# Sixteen Helical Turns of Evidence: A Minibinder on a KaiC-like Domain## The target and its site

The target is a KaiC-like domain-containing protein from Archaea, possibly shown here as a single domain. It is named for its resemblance to KaiC, the cyanobacterial circadian clock protein.

Target sequence: MASWRPPFNAPNVHLACESGAGATSLALHMARMVLEDGQRVLWAAPDMPDPARFAQIIGGLDPTVATRFHAMNLVGRMDLVTKALLQAATSLPGVGLVVMDDWAPATGRIPGASLDAMQSLVEGLDGVVLLAIAKLGTDMEAEDGFRVRSEDRLQSAGFVSWRMTLAPSGVRCLDGPGEGQRVRIVDEGLETV

The site combines helices, strands and loops. Pro63, Thr64, Thr67 and Arg68 lie on one helical stretch. Leu80, Val81, Lys83, Ala84, Gln87, Ala88 and Ser91 form another, with Leu92 and Pro93 in the loop beyond. Strand residues Arg40 and Phe69 to Asn73 run alongside, and loop residues Met48, Asp62, Val75 and Arg77 complete the surface. It is therefore a largely apolar site with charged residues around it.

The binder is a 63-residue minibinder, mostly two helices joined by an acidic loop.

Starting design: MTKEKLEELEEFLEEYLEFIEKTEKILSDDDDGDDEEAIKELFSYNRVFIKQMFKFIKEDREK

Predicted complex (target, then binder):
Amino acid sequence: MASWRPPFNAPNVHLACESGAGATSLALHMARMVLEDGQRVLWAAPDMPDPARFAQIIGGLDPTVATRFHAMNLVGRMDLVTKALLQAATSLPGVGLVVMDDWAPATGRIPGASLDAMQSLVEGLDGVVLLAIAKLGTDMEAEDGFRVRSEDRLQSAGFVSWRMTLAPSGVRCLDGPGEGQRVRIVDEGLETV
Amino acid sequence: MTKEKLEELEEFLEEYLEFIEKTEKILSDDDDGDDEEAIKELFSYNRVFIKQMFKFIKEDREK
């Protein structure tokens, strides 16, 4: 059984996901890897990660390591969260990962102000991996029924888009500009199939 | 936990709390006041966690 490693190979990643695919588990697994390397993780979301899932993936770490996980409440204010994240990334030593989980509406058009905030993060972060997670849009004319929302705008802002979709037998497909992956969601995070 | 690790954890939590307070002040100064409740909410999870960690440190030292 092979250890999971993220396939993204880019500093600014937009991960567009199908509901139930497990993108938060993927982000928590990346966070654990960053924490184990002695770095800090900044995490912004409208809700805290599910406590049971957080405990499964992060909870086995030494407290001195786990305390470098810094969660912020999005509060519906992308402008405030962006400023706080940029302040943290420049003021705190060793920030290695910034996660913007569930930063866009679950369905429909992504607000322009939210896209502007994401561009500001890309422009202001240096030497830090940025992972932004939102839902895939539906597109009945697309081959698989999905599209990456605001893909061109996010690319112009500096993101590389990856997709995470469900496949049979509990498998998830990670697809993007590089070599894709097939993974399963396990108690400890992800594992490569 | 060793005494050295507890001291390291305590220093980290104090440094992070100072960061939170500094950041809240910066954000408040930029906005002239209407966002104060939202700014406090940004770090609400962190403040609860920091309090729990200081409690853990105190209890562990008393063993």
């Amino acid at each position: 059984m092979a250890s999971w490693r993220p396939p993204f190979n880019a500093p600014n990643v937009h991960l567009a996901c199908e509901s139930g695919a497990g993108a938060t588990s993927l982000a928590l697994h990346m966070a654990r890897m960053v924490l184990e390397d002695g770095q800090r993780v900044l995490w912004a979301a409208p809700d805290m990660p599910d406590p049971a899932r957080f405990a499964q993936i992060i909870g086995g770490l030494d407290p001195t390591v786990a305390t470098r996980f810094h969660a912020m409440n999005l509060v519906g204010r992308m402008d405030l969260v962006t400023k706080a994240l940029l302040q943290a990334a420049t003021s705190l030593p060793g920030v290695g990962l910034v996660v913007m989980d569930d930063w866009a509406p679950a369905t429909g058009r992504i607000p322009g102000a939210s896209l502007d905030a994401m561009q500001s993060l890309v422009e202001g972060l240096d030497g830090v991996v940025l992972l932004a997670i939102a839902k895939l849009g539906t597109d009945m004319e697309a081959e698989d029924g999905f599209r990456v929302r605001s893909e061109d705008r996010l690319q112009s802002a500096g993101f590389v888009s990856w997709r995470m979709t469900l496949a049979p037998s509990g498998v998830r497909c990670l697809d993007g500009p590089g070599e894709g992956q097939r993974v399963r969601i396990v108690d400890e995070g992800l594992e490569t199939v | 936990m060793t005494k050295e690790k507890l001291e390291e954890l305590e220093e980290f939590l104090e440094e992070y709390l100072e960061f939170i307070e500094k950041t809240e002040k910066i954000l408040s100064d930029d906005d002239d006041g209407d966002d104060e409740e939202a700014i406090k909410e940004l770090f609400s999870y962190n403040r609860v966690f920091i309090k729990q960690m200081f409690k853990f440190i105190k209890e562990d030292r008393e063993k």

In this design, helix 1 of the binder set Leu9, Phe12, Tyr16, Phe19, Thr23 and Leu27 against the target's helices, while its Lys5 and Glu15 formed salt bridges with target Asp62 and Arg40. In the loop, Asp35 paired with target Arg77. Helix 2 contributed Ile39, Leu42, Phe43, Tyr45, Asn46 and Phe49. All structures and outcomes described here are computed predictions, not laboratory measurements.

Each mutant below is compared with the template, meaning the best design at that point.

## Glu8Leu + Leu42Ile

The mutant carrying Glu8Leu in helix 1 and Leu42Ile in helix 2 was expected to enhance affinity, and it became the template. Glu8 had only grazed target Arg68, and Leu8 made an equally light contact with Thr64. At position 42, leucine had rested on Val81. Isoleucine reached Met72, Leu80 and Val81 and kept the backbone-to-backbone hydrogen bond with Asn73. A contact between binder Phe49 and target Thr67 was lost. The broader apolar contact at position 42 may explain the gain, but the two substitutions were not separated.

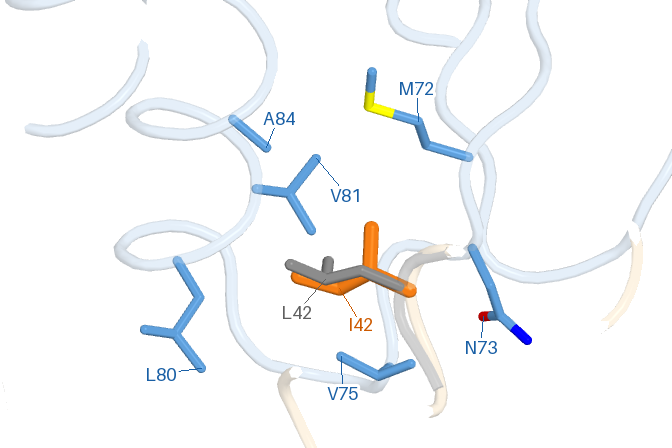
Close-up of Leu42Ile, with the old side chain in gray, the new one in orange and target residues, including Met72, Leu80 and Val81, in blue. In every panel, a dashed line is a polar contact in that particular model; only those that persist from model to model count as bonds in the text.

## Phe12Asn + Tyr16Ala

This double mutant, with both substitutions in helix 1, was expected to leave affinity about the same, so the template stayed as it was. Phe12 had lain against target Thr64 and Arg68. Asn12 replaced that contact with hydrogen bonds to Thr67 and to the backbone of Thr64. Tyr16 had covered His70 and Leu92, whereas Ala16 made no lasting contact. Elsewhere, binder Leu8 met Thr64, Tyr45 met Asn73 and Asp31 paired with Arg77, while Asp35 lost its contact with Leu80. These gains may have offset the lost aromatic surface.

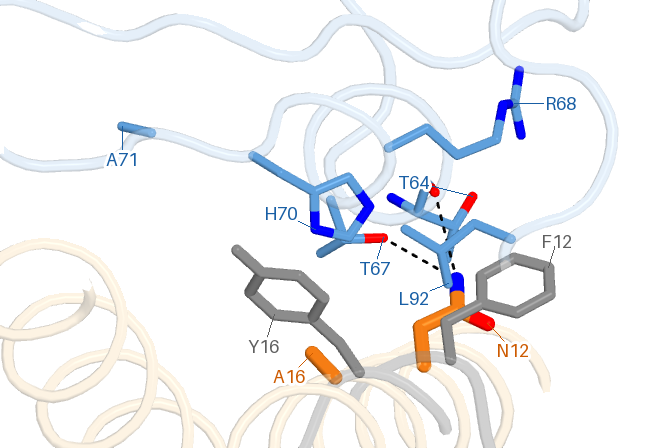
Close-up of Phe12Asn and Tyr16Ala beside target residues Thr64, Thr67, Arg68, His70 and Leu92.

## Asp35Asn + Glu41Ala

The mutant with Asp35Asn in the loop and Glu41Ala in helix 2 was expected to reduce affinity, and the template was kept. Asp35 had formed a salt bridge with target Arg77 and touched Leu80; Asn35 only skimmed Arg77. Glu41 had rested on Val75, and Ala41 instead made a hydrogen bond to Asn73 through its own backbone. Binder Asp31 picked up a salt bridge with Arg77, evidently without full compensation. Asparagine carries no charge, so a weaker attraction to Arg77 is a plausible cause, though the change at position 41 may have contributed.

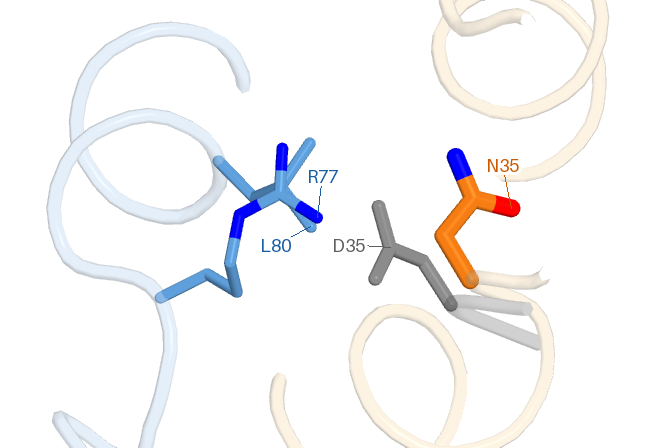
Close-up of Asp35Asn beside target residues Arg77 and Leu80.

## Leu27Met + Met53Arg

This mutant, with Leu27Met in helix 1 and Met53Arg in helix 2, was expected to enhance affinity and became the new template. Leu27 had touched only target Lys83, while Met27 lay across Leu80, Lys83 and Ala84. Position 53 had no steady target contact before or after. Small shifts followed: binder Leu8 met Thr64, Phe19 exchanged Met72 for Ser91, and Ile42 reached Ala84. Methionine's long, flexible, apolar side chain probably suits this surface, although an indirect effect of Arg53 cannot be excluded.

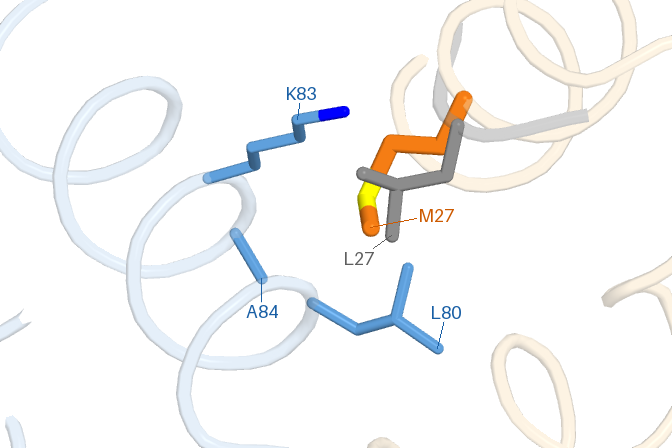
Close-up of Leu27Met beside target residues Leu80, Lys83 and Ala84.

## Ile42His

The single substitution Ile42His, in helix 2, was expected to reduce affinity greatly, and the template was retained. Ile42 had been buried among target Met72, Leu80, Val81 and Ala84, with a backbone-to-backbone hydrogen bond to Asn73. For the histidine mutant the model found no reliable placement, so its new contacts cannot be read. The likely problem is polarity: histidine is a poor replacement for an aliphatic side chain in an apolar pocket.

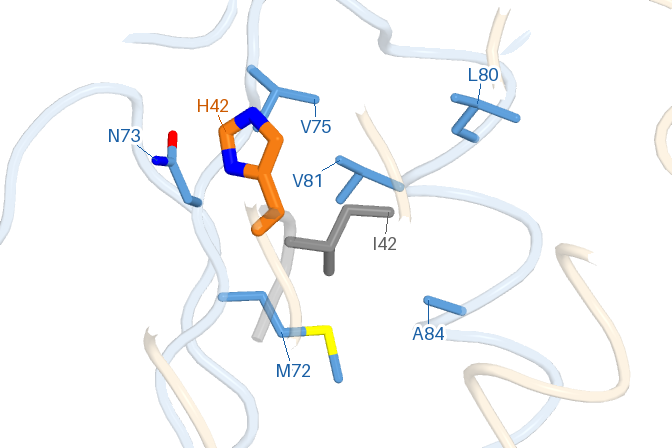
Close-up of Ile42His, laid onto the template's pose, beside target residues Met72, Asn73, Leu80, Val81 and Ala84.

## Glu15Leu + Lys22Arg + Ile42Leu

This triple mutant, with two substitutions in helix 1 and one in helix 2, was expected to reduce affinity greatly, leaving the template in place. Glu15 had formed a salt bridge with target Arg40, Lys22 had lightly touched Gln87, and Ile42 had filled the pocket around Met72, Leu80, Val81 and Ala84. The mutant's placement was too uncertain to show what replaced these contacts. Leucine cannot form the salt bridge with Arg40, which may have contributed. Leu42 had been present in the starting design, whose interface was modelled, so that substitution alone is not an obvious explanation.

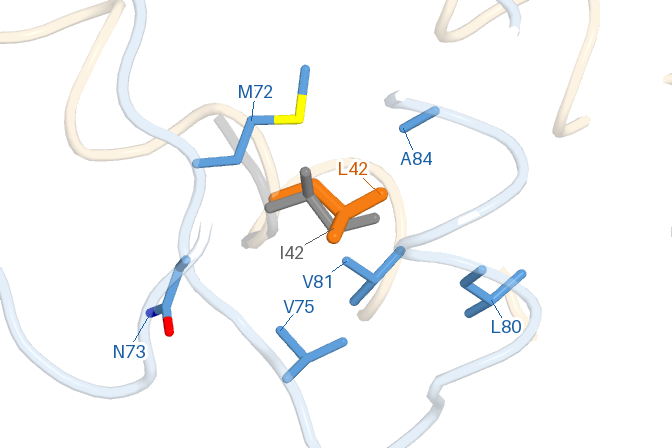
Close-up of Ile42Leu beside target residues Met72, Asn73, Leu80, Val81 and Ala84.

## Asn46Glu

The single substitution Asn46Glu, in helix 2, was expected to enhance affinity, and its mutant became the template. Asn46 had made only slight contact with target His70, Ala71 and Met72. Glu46 lay firmly against His70 and Ala71, and its side chain hydrogen-bonded to the backbone of Ala71. The light contact between binder Leu8 and Thr64 disappeared. Glutamate's longer side chain probably let it reach the strand more fully.

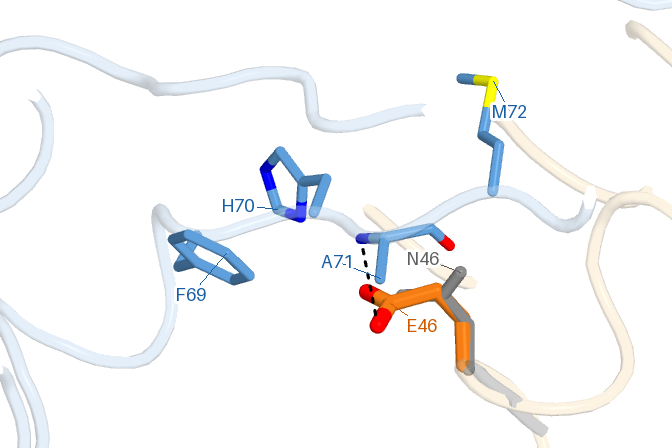
Close-up of Asn46Glu beside target residues His70, Ala71 and Met72.

## Glu24Met + Tyr45Ala

The mutant combining Glu24Met in helix 1 with Tyr45Ala in helix 2 was expected to reduce affinity, so the template did not change. Position 24 had no steady contact with the target in either form. Tyr45 had covered target Met48 and Asn73, and Ala45 only brushed Asn73. Binder Met27 also lost Lys83, while Ile42 exchanged Ala84 for Val75. The loss of tyrosine's large aromatic surface is the likelier cause, though Glu24Met was not tested alone.

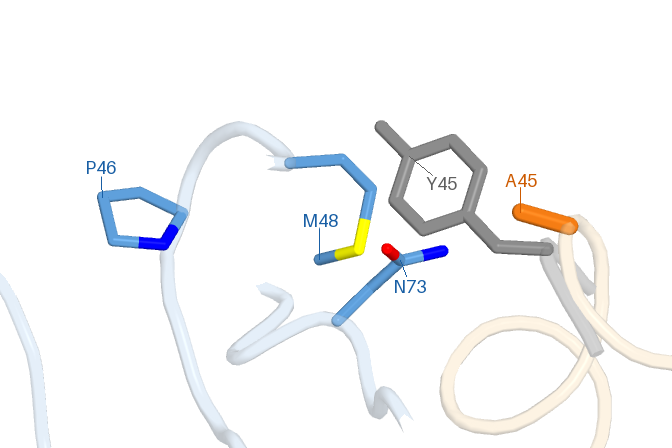
Close-up of Tyr45Ala beside target residues Pro46, Met48 and Asn73.

## Asp35Lys + Tyr45Lys + Glu46Asp

This triple mutant, with one substitution in the loop and two in helix 2, was expected to reduce affinity greatly, and the template was kept. Asp35 had paired with target Arg77. Lys35 still touched Leu80 but placed its positive charge near Lys83. Lys45 kept contact with Met48 and Asn73, and its side chain gained a hydrogen bond to the backbone of Pro46. Asp46 retained the hydrogen bond to the backbone of Ala71 but lost His70. Binder Glu41 gained a backbone hydrogen bond to Asn73, while Ile39 lost Leu80 and Ile42 lost Ala84. Charge reversal at position 35 is a reasonable suspect, but the three effects cannot be separated.

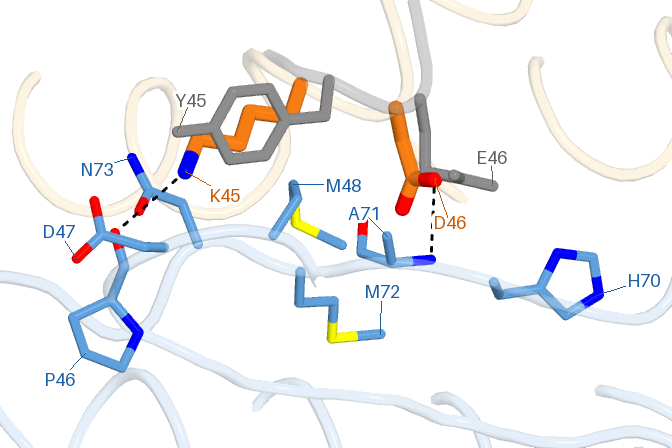
Close-up of Tyr45Lys and Glu46Asp beside target residues Pro46, Met48, His70, Ala71 and Asn73.

## Phe12Asp

The single substitution Phe12Asp, in helix 1, was expected to leave affinity essentially unchanged, so the template stood. Phe12 had lain over target Thr64, Thr67 and Arg68, whereas Asp12 made only a faint contact with Thr67. Binder Arg53 moved onto Thr67, which may have made up part of the loss. The contacts do not fully explain why removing so large an aromatic ring cost so little.

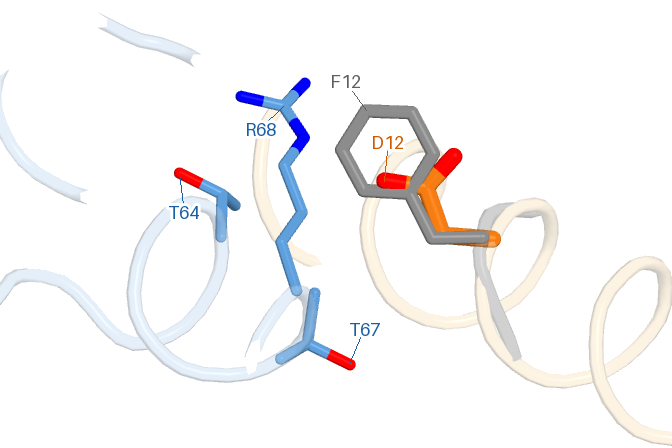
Close-up of Phe12Asp beside target residues Thr64, Thr67 and Arg68.

## Ala38Glu

The single substitution Ala38Glu, near the start of helix 2, was expected to make little difference to affinity, and the template was unchanged. Ala38 had only light contact with target Val75 and Leu80. Glu38 was similarly peripheral, adding a slight touch on Arg77. Its negative charge could in principle favor Arg77, but no salt bridge was modelled, which fits the flat outcome.

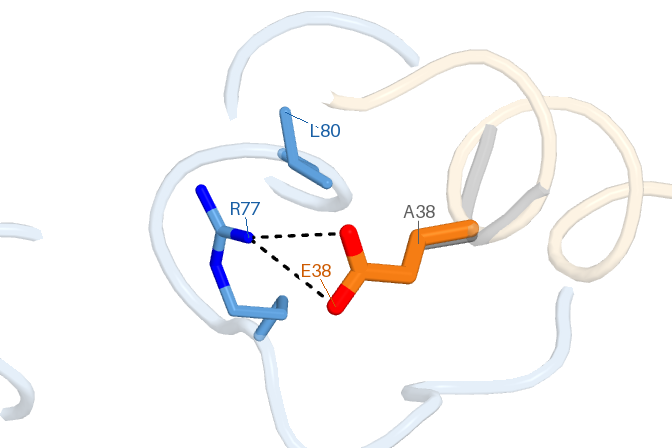
Close-up of Ala38Glu beside target residues Arg77 and Leu80.

## Met27Phe + Ile42Gln

This double mutant, with Met27Phe in helix 1 and Ile42Gln in helix 2, was expected to reduce affinity greatly, and the template remained. Met27 had covered target Leu80, Lys83 and Ala84. Ile42 had occupied the neighboring surface of Met72, Leu80, Val81 and Ala84 while its backbone bonded to that of Asn73. The mutant had no dependable pose from which to read new contacts. Glutamine's polar side chain is poorly matched to this apolar pocket, but the rigid phenylalanine at position 27 may also have contributed.

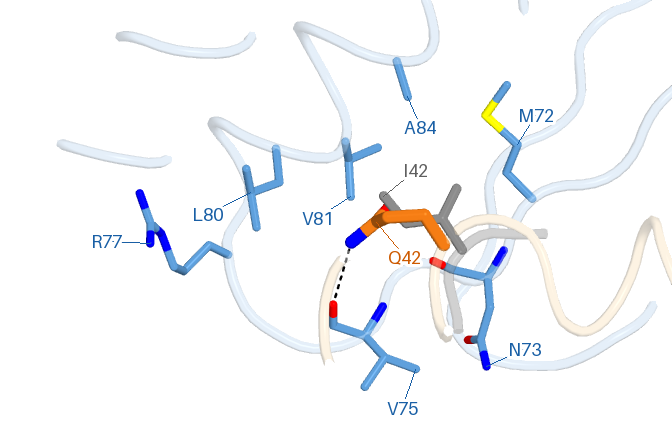
Close-up of Ile42Gln beside target residues Met72, Asn73, Leu80, Val81 and Ala84.

## Ala38Gly + Phe43Met

The mutant with Ala38Gly and Phe43Met, both in helix 2, was expected to reduce affinity greatly, so the template was retained. Ala38 had lightly touched target Val75 and Leu80, and Phe43 had lain against Met72. Neither replacement could be placed with confidence. Glycine tends to loosen helices, and methionine lacks phenylalanine's aromatic ring; either change, or both, could be responsible.

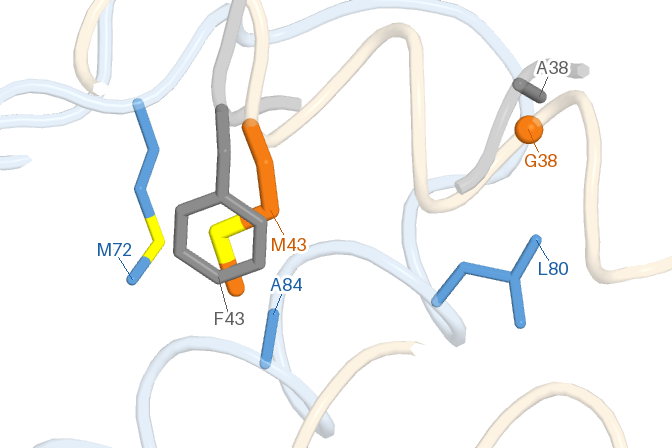
Close-up of Phe43Met and Ala38Gly beside target residues Met72, Leu80 and Ala84.

## Phe12Leu + Ser28Ile + Ala38Leu

This triple mutant, with two substitutions in helix 1 and one in helix 2, was expected to enhance affinity and became the template. Leu12 kept all three of Phe12's contacts, with target Thr64, Thr67 and Arg68. Position 28 had no steady target contact before or after. Ala38 had only grazed Val75 and Leu80, while Leu38 settled against Leu80. Binder Leu8 regained Thr64, and Ile42 added Val75. The larger apolar side chain at position 38 offers a plausible reason, but the substitutions were not tested separately.

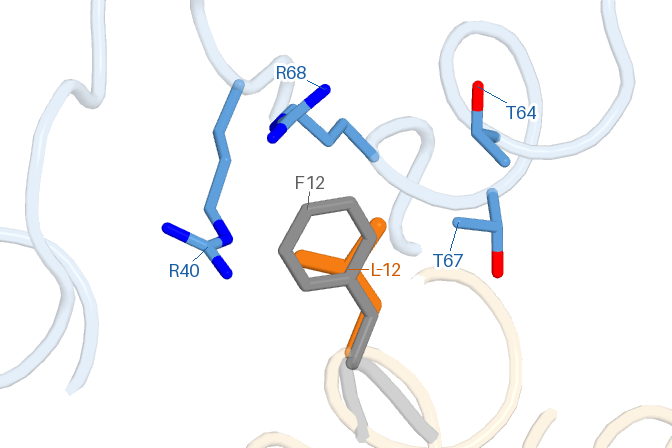
Close-up of Phe12Leu beside target residues Thr64, Thr67 and Arg68.

## Asp30Glu

The single substitution Asp30Glu, at the end of helix 1, was expected to leave affinity about the same, and the template was kept. Neither side chain had a steady contact with the target. Both are also negatively charged, so a neutral outcome is unsurprising.

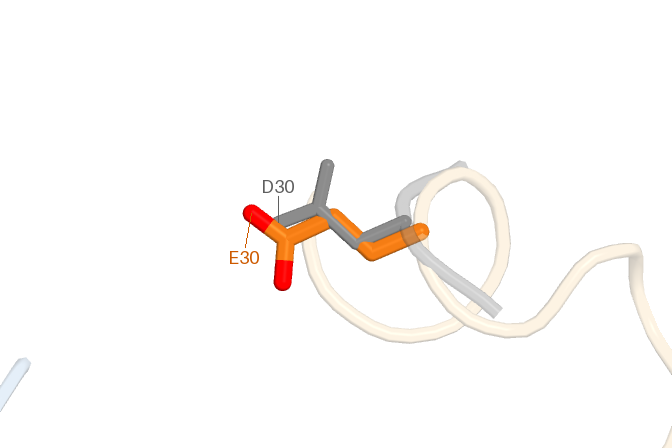
Close-up of Asp30Glu, with no target residue near enough to be drawn.

## Ile26Leu

The single substitution Ile26Leu, in helix 1, was expected to bring no appreciable change in affinity, so the template again stood. Isoleucine and leucine each made only a light contact with target Gln87. The two side chains are alike in size and polarity, which fits the result.

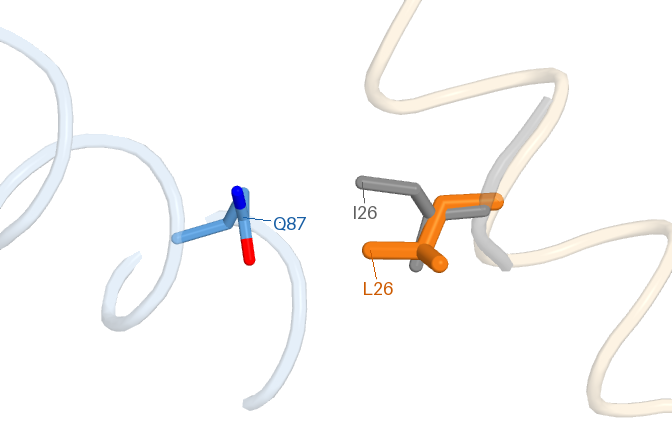
Close-up of Ile26Leu beside target residue Gln87.

## The best design

The best design was the Phe12Leu + Ser28Ile + Ala38Leu mutant, which also carried Glu8Leu, Leu42Ile, Leu27Met, Met53Arg and Asn46Glu from earlier templates. It was expected to have much higher affinity than the starting design, and its interface was modelled with confidence.

Final design: MTKEKLELLEELLEEYLEFIEKTEKIMIDDDDGDDEELIKEIFSYERVFIKQRFKFIKEDREK

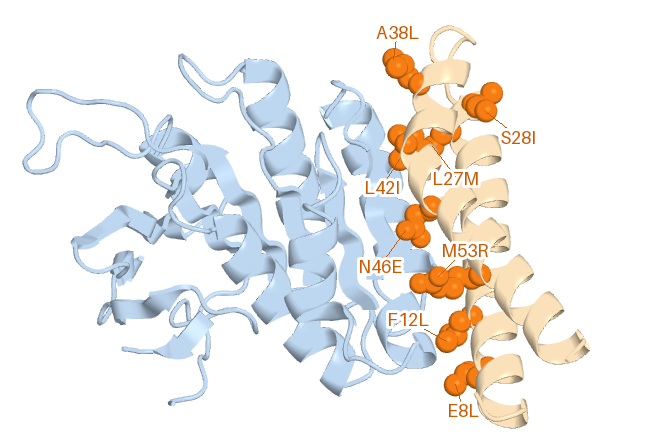
The whole complex, with the target in pale blue, the binder in pale orange and the side chains that differ from the starting design as orange spheres.

## What this target wants from a binder

The predictions favor an apolar core against target Met72, Val75, Leu80, Val81 and Ala84. Binder position 42 sits at its center and is best served by isoleucine. Histidine alone was predicted to be very damaging there, and glutamine appeared in a similarly poor double mutant. Leucine was workable in the starting design, though it also featured in a failed combination. Nearby, methionine at position 27 and leucine at position 38 accompanied predicted gains, while glutamate at 38 was neutral.

Along the strand, the clearest lesson is at position 46, where glutamate alone improved on asparagine by engaging His70 and the backbone of Ala71. Tyrosine at 45 and phenylalanine at 43 appear worth keeping, although their replacements were tested only in combination.

Around the rim, charge should complement the target: an acidic residue at 35 for Arg77, another at 15 for Arg40, and lysine at 5 for Asp62. The first two are supported only by combined substitutions, and the third only by the modelled contact. Position 12 is more forgiving: asparagine, in a double mutant, and aspartate, alone, were both about neutral, while leucine belonged to an improved mutant.

The predictions therefore advise against polar side chains at position 42, and more cautiously against positive charge at 35 and the loss of aromatic surface at 45. Changes at positions with little or no target contact, such as 26 and 30, offered no predicted benefit.